# Nanobody changes against a DUF465 protein

Target, a DUF465 domain-containing protein from Roseobacteraceae (possibly one domain of it): MNSRLTTRATSLDARANALASRKQRLDAEIDAEMIRPAPCHLQLGKLKRSKLRLKDEIAEIEGVLSTVQRARLERRAS

Starting nanobody: QVQLQESGGGLVQPGGSLRLSCAASGDDFRKYVMGWYRQAPGHQRELVAVKGPYGVAAYTESVKGRFTISRDNARKMVYLQMNSLKPEDTAVYYCNAEDAGVKDPSDPAERYWGQGTQVTVSS

Folding the sequences together gives this model.
Amino acid sequence: MNSRLTTRATSLDARANALASRKQRLDAEIDAEMIRPAPCHLQLGKLKRSKLRLKDEIAEIEGVLSTVQRARLERRAS
Amino acid sequence: QVQLQESGGGLVQPGGSLRLSCAASGDDFRKYVMGWYRQAPGHQRELVAVKGPYGVAAYTESVKGRFTISRDNARKMVYLQMNSLKPEDTAVYYCNAEDAGVKDPSDPAERYWGQGTQVTVSS
């Protein structure tokens, strides 16, 4: 694989993976708060909104990456 | 479903600047990754820059630091600010809309193209 051609896709992939790891850590924080004897509803709300924001950002990066990679595939086929 | 109209092309000296505009009409502008592609005579069309509906951008290496893509979702506009132009940037520039939800790049995605606007960088 040509390293120059994959550098930008690898960078977007790395960003998406980092966000997925952060989302996984937020899932753990939500689970920990939910099992407490008296969960804080304000804290849970903040954590769940942050998780949703990360999910949306990951989906956008995946769409942009797909567009970039589709363009690369089309150039190679023609 | 989506119609795209480019404007802002022209003749400019090396080192100059141009700003391309693309007006979109149709439904669901936020559904699309918007982009600029270019094609020089004798070359395949190449991706220049793309921008997702919430601001994620990617650029081809030869334009990084010189070109900036932006989009205005409310007005359904996409722009390409081109600074420090070089003769090798000479091409027809096309606005593009592509479905952001098709994650597998080997699957076809709904896409639309404008007619193109000529950019010529010459002394």

The site is largely helical, centred on target residues 56 to 75, with contributions from near the N-terminus. Numbering runs sequentially along each chain rather than by an antibody scheme. All structures and binding outcomes here are computer predictions, not measurements.

Each mutant is built on and compared with the template, the best design so far. Changes always refer to nanobody residues.

## E98L and P105T

Q: In CDR3, Glu98 hydrogen-bonds to target Thr67 and forms a salt bridge with Arg70, while Pro105 rests against target Ser66, Gln69 and Arg70. What do leucine and threonine do here?

A: The mutant is predicted to bind more weakly, so the template stays. The pose shifts, Leu98 only grazes target Gly63 and Thr67, and Thr105 keeps just a backbone hydrogen bond to Arg70. Losing both charge pairing and packing probably contributes.

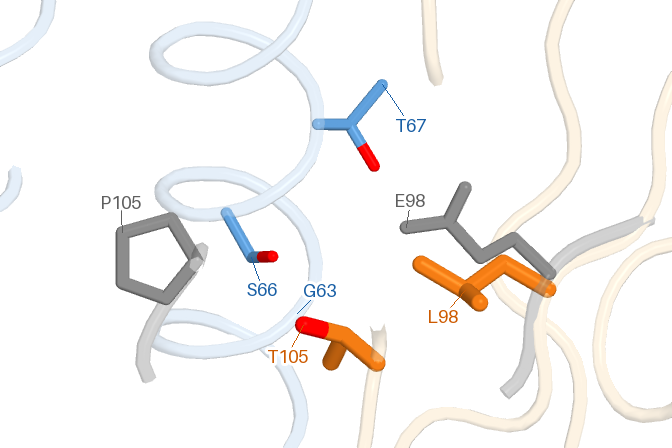
E98L and P105T near target Gly63, Ser66 and Thr67, with the old binder overlaid on the new pose (old side chains gray, new orange, target blue). The close-ups each come from a single predicted structure, whose polar contacts are dashed; the text follows the consensus of the predictions, so the two can differ.

## V33N and G55T

Q: Val33 in CDR1 lies against target Val64 and Thr67, and Gly55 in CDR2 binds target Glu60 through its backbone. How do small polar side chains fare?

A: They bring a predicted gain, and this mutant becomes the template. Asn33 hydrogen-bonds to target Thr67 and the Gly63 backbone, while Thr55 adds a side-chain bond to target Glu60. Both seem to suit nearby polar groups, though neither change is tested alone.

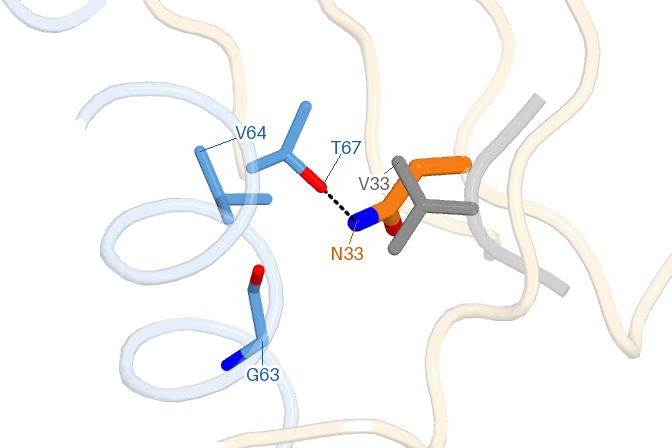
V33N beside target Gly63, Val64 and Thr67.

## T55W and P105Y

Q: Thr55 hydrogen-bonds to target Glu60, and Pro105 contacts target Gln69 and Arg70. What happens when both become aromatic?

A: A large predicted loss follows, and neither change is kept. No reliable complex emerges, so crowding by either ring is only a guess.

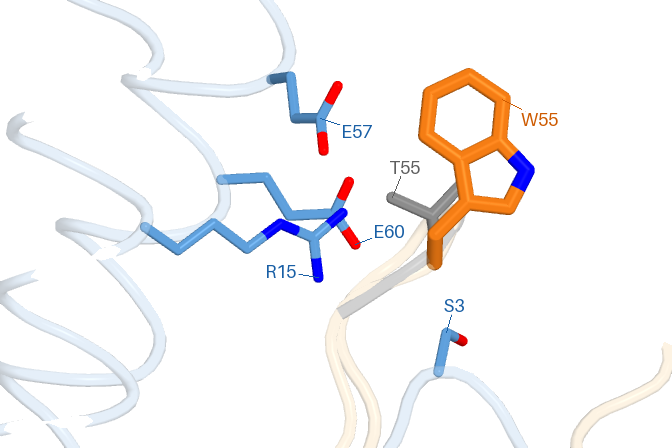
T55W overlaid on the template's pose, near target Arg15, Glu57 and Glu60.

## A58P and E98T

Q: Ala58 in CDR2 brushes target Leu12, Val64 and Val68, while Glu98 engages target Thr67 and Arg70. What follows from proline and threonine?

A: The mutant is predicted to bind far more weakly and is set aside. Its placement is uncertain. Threonine cannot form the salt bridge, and proline may distort the CDR2 backbone.

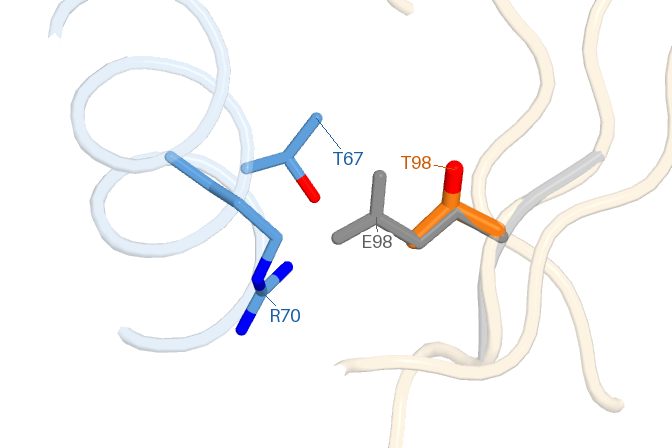
E98T overlaid on the template's pose, near target Thr67 and Arg70.

## G52R and D104Y

Q: Gly52 in CDR2 sits at the edge of contact with target Glu60 and Val64. The backbone of Asp104 in CDR3 binds target Arg70. How do arginine and tyrosine compare?

A: They give a large predicted loss, leaving the template in place. With no dependable pose, the cause is unclear, but arginine may need more room than glycine leaves.

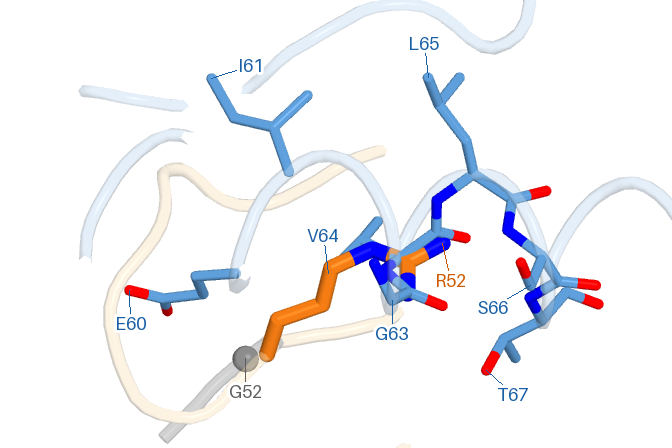
G52R overlaid on the template's pose, near target Glu60, Gly63 and Val64.

## G52D and A57G

Q: Gly52 lies near target Glu60 and Val64, while Ala57 in CDR2 has no consistent partner. What do aspartate and glycine bring?

A: Binding is predicted to weaken, and both are dropped. Asp52 meets target Val64 but puts a negative charge beside Glu60, while Gly57 skims target Leu12 and Val64. Nanobody residues 53 to 55 lose contacts with target Glu60, suggesting that added bulk, perhaps with repulsion, displaces the loop.

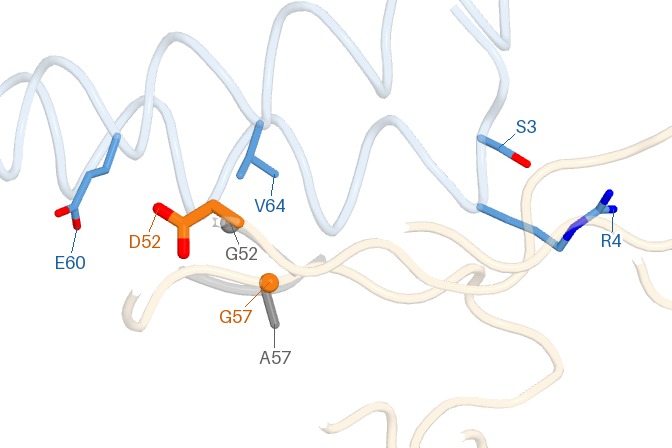
G52D and A57G with target Ser3, Arg4, Glu60 and Val64.

## Y54R and Y59H

Q: In CDR2, Tyr54 leans on target Glu60 and binds it through the backbone, while Tyr59 grazes target Thr6 and Thr7. What does replacing both tyrosines do?

A: Predicted binding is essentially unchanged, and the template stays. Arg54 keeps both interactions without forming a salt bridge, and His59 only brushes target Arg8. The backbone at 54 may matter more than the ring.

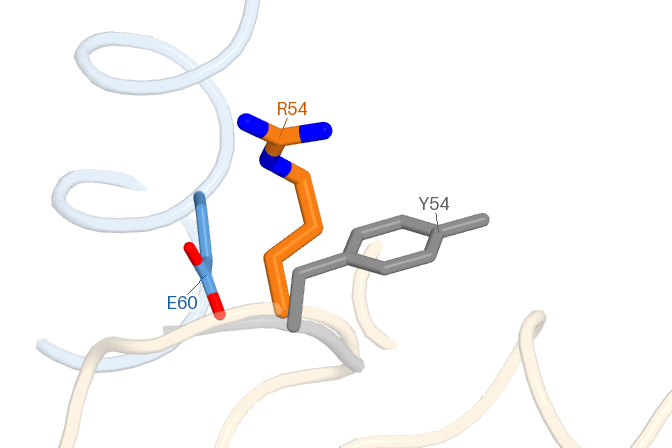
Y54R beside target Glu60.

## Y54I and A100K

Q: Tyr54 contacts target Glu60, and Ala100 in CDR3 just reaches target Gly63. How do isoleucine and lysine fare?

A: The prediction is level, so neither is adopted. Ile54 preserves the packing and backbone bond with target Glu60, while Lys100 remains marginal. Neither side chain appears to offer anything new.

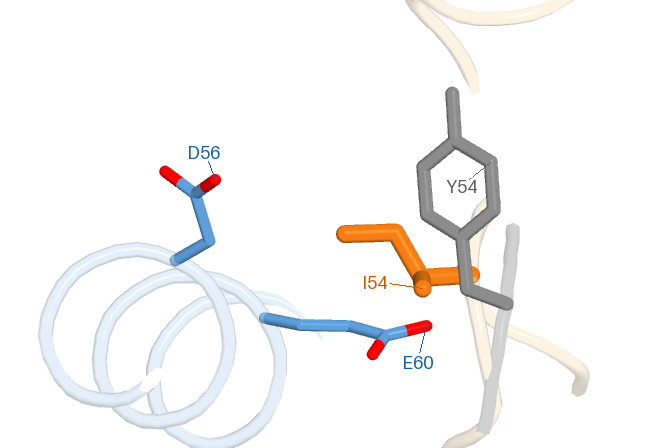
Y54I near target Asp56 and Glu60.

## G52L and P105L

Q: Gly52 lies close to target Glu60 and Val64, and Pro105 rests against target Gln69 and Arg70. What if both become leucine?

A: The result is a large predicted loss, and the template stands. The mutant finds no convincing position on the target. Leucine might overfill the space at 52 or reshape CDR3 at 105.

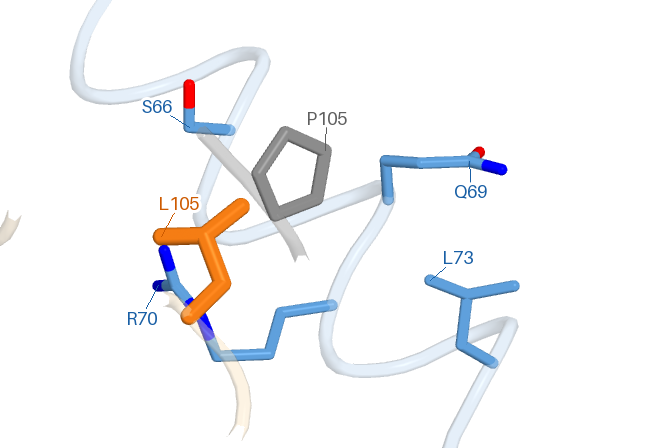
P105L overlaid on the template's pose, near target Ser66, Gln69, Arg70 and Leu73.

## Y54W and V102S

Q: Tyr54 contacts target Glu60, and the backbone of Val102 in CDR3 hydrogen-bonds to target Arg70. What do tryptophan and serine do?

A: This mutant is predicted to bind far more weakly and is discarded, with no trustworthy pose. The earlier contacts do not explain why, since either replacement could in principle keep its backbone bond.

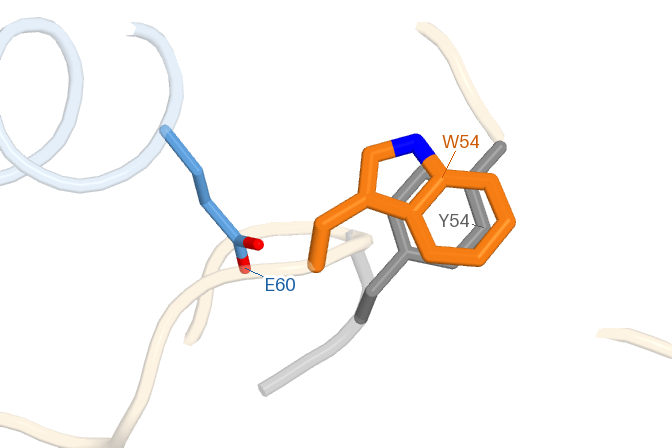
Y54W overlaid on the template's pose, beside target Glu60.

## Y54H and P105A

Q: Tyr54 lies against target Glu60, and Pro105 against target Gln69 and Arg70. What is the effect of histidine and alanine?

A: Predicted binding holds steady, and the template is retained. His54 and Ala105 reproduce the old contacts, although Thr55 loses its side-chain bond to target Glu60. Proline's ring therefore seems dispensable when the replacement is small.

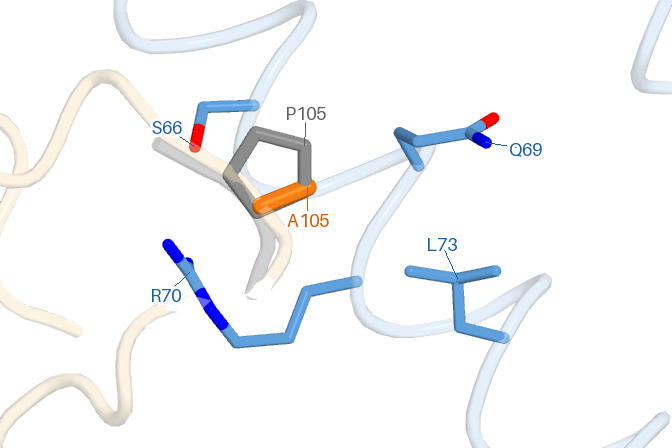
P105A near target Ser66, Gln69, Arg70 and Leu73.

## Y54R and V56Y

Q: Tyr54 contacts target Glu60. Val56 in CDR2 nestles among target Leu12, Glu60, Ile61 and Val64, with a backbone bond to Glu60. What follows from arginine and tyrosine?

A: The mutant is predicted to bind more tightly and becomes the template. Tyr56 gives up target Val64 but keeps the other contacts and reaches target Arg15 and Glu57, hydrogen-bonding to both. Arg54 retains only its backbone bond, and Thr55 loses its side-chain bond.

Tyrosine seems to fit a patch with a hydrophobic floor and charged rim. Since Y54R was neutral alongside Y59H, V56Y is the likelier source of the gain, though it is never tested alone.

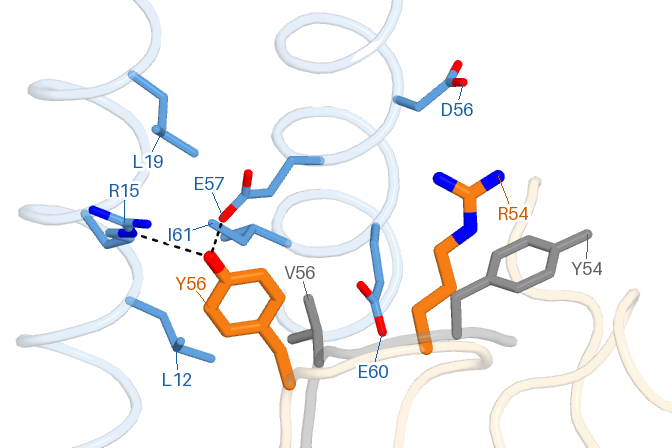
V56Y and Y54R with target Leu12, Arg15, Glu57, Glu60 and Ile61.

## K103R and D107G

Q: In CDR3, Lys103 lies along target Ala59, Glu62 and Gly63, with a backbone bond to Ser66. Asp107's backbone binds target Arg70. How do arginine and glycine compare?

A: There is no clear predicted difference, so the template stays. Arg103 gains a salt bridge with target Glu62 and a bond to the Ala59 backbone but loses Ser66, while Gly107 keeps its bond. Together with framework bonds lost at target Arg75, these shifts may cancel out.

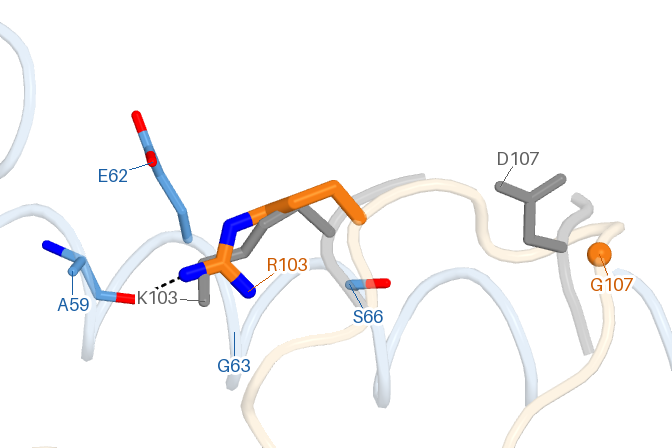
K103R and D107G with target Ala59, Glu62, Gly63 and Ser66.

## G52T and S106P

Q: Gly52 skims target Glu60 and Val64, and Ser106 in CDR3 skims target Leu73. What do threonine and proline bring?

A: Predicted binding falls sharply, and both are dropped. Thr52 hydrogen-bonds to target Glu60 and meets Val64, and Pro106 contacts target Arg70. However, Asn33 loses its hold on target Gly63, Val64 and Thr67. A side chain at 52 may push CDR1 away, though proline could also contribute.

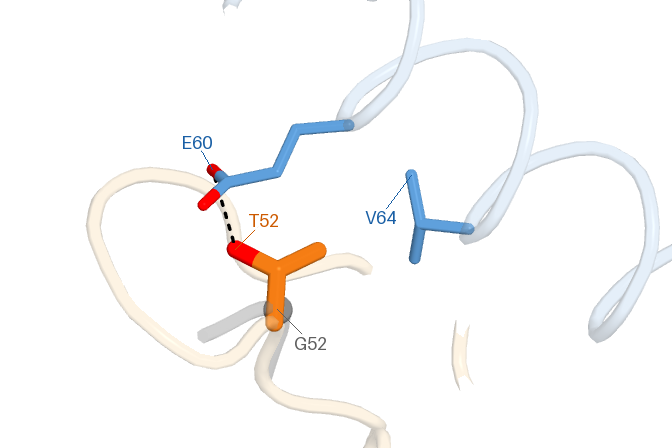
G52T beside target Glu60 and Val64.

## E98D and V102I

Q: Glu98 bonds to target Thr67 and Arg70 and lies against both. Val102 rests against target Arg70, with backbone bonds to it and Ser66. What do these conservative changes do?

A: They produce a predicted loss and are not kept. Asp98 and Ile102 preserve the polar bonds, but both stop packing against target Arg70. Close fit around that arginine seems to matter beyond charge.

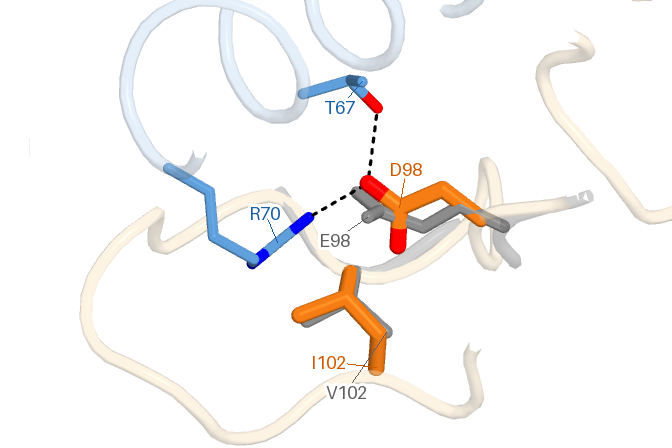
E98D and V102I near target Thr67 and Arg70.

## P53K and K103R

Q: Pro53 in CDR2 touches target Glu60, while Lys103 contacts target Ala59, Glu62, Gly63 and Ser66. How do lysine and arginine fare?

A: Predicted binding is about the same, and the template remains. Lys53 trades its packing for a salt bridge with target Asp56, and Arg103 keeps only the backbone bond to target Ser66. The new charge pair may merely offset the lost packing.

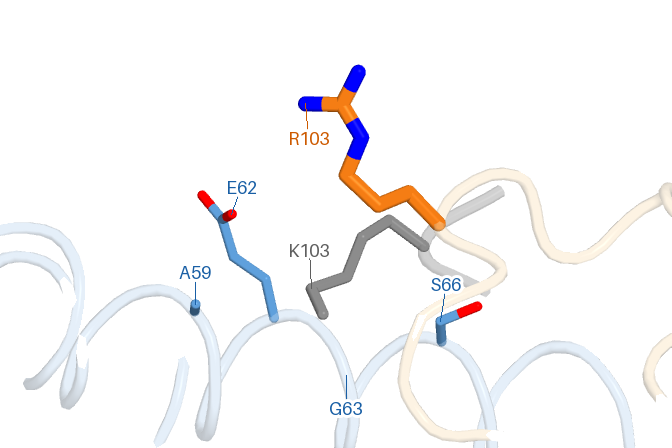
K103R near target Ala59, Glu62, Gly63 and Ser66.

## T55P and A100V

Q: Thr55's backbone hydrogen-bonds to target Glu60, and Ala100 grazes target Gly63. What happens with proline and valine?

A: A large predicted loss rules this mutant out. Val100 stays peripheral, while Pro55 loses the bond to target Glu60. Proline has no backbone NH to donate, making it the likelier cause.

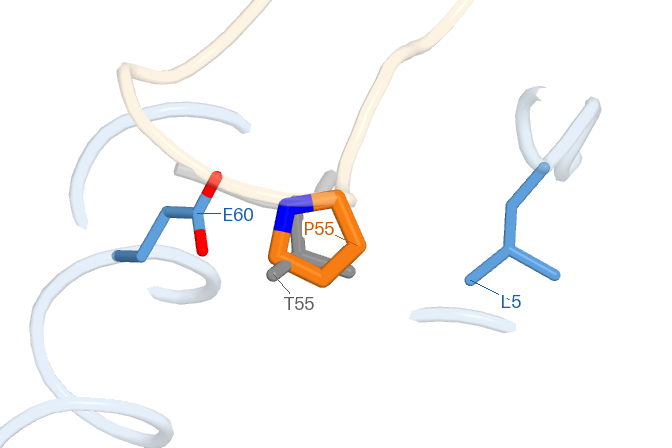
T55P near target Leu5 and Glu60.

## The resulting design

The best design overall carries V33N, Y54R, G55T and V56Y: QVQLQESGGGLVQPGGSLRLSCAASGDDFRKYNMGWYRQAPGHQRELVAVKGPRTYAAYTESVKGRFTISRDNARKMVYLQMNSLKPEDTAVYYCNAEDAGVKDPSDPAERYWGQGTQVTVSS

It is predicted to bind more tightly than the starting nanobody, with moderate confidence in the modelled interface.

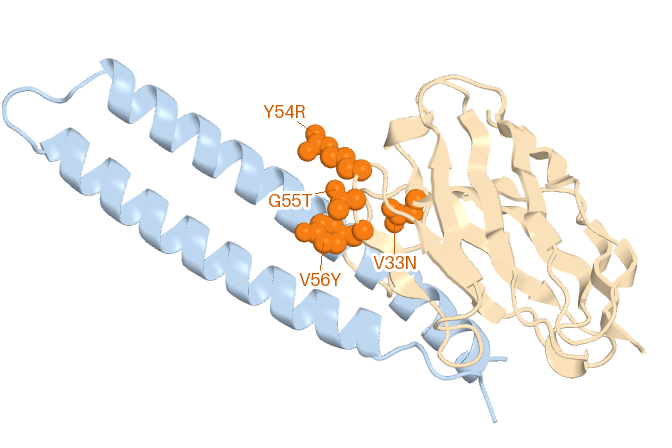
The final complex, with the target pale blue, the nanobody pale orange and the changed side chains as orange spheres.

## What this target wants

The predictions favor a CDR2 whose backbone at 54 to 56 grips target Glu60. Position 54 accepts tyrosine, arginine, isoleucine or histidine, while threonine suits 55. Tyrosine at 56 combines packing against target Leu12 and Ile61 with hydrogen bonds to Arg15 and Glu57. In CDR1, asparagine at 33 suits target Gly63 and Thr67.

They also favor a CDR3 fitted around target Arg70, with glutamate at 98, valine at 102, and proline or alanine at 105. In the framework, Leu47 covers target Val68 and Ala71.

Because changes come in pairs, individual blame is tentative. Still, the predictions argue against replacing Gly52 or Glu98, against proline or tryptophan at 55, and against larger side chains at 105. Mutants that add salt bridges to target Asp56 or Glu62 show no net predicted gain.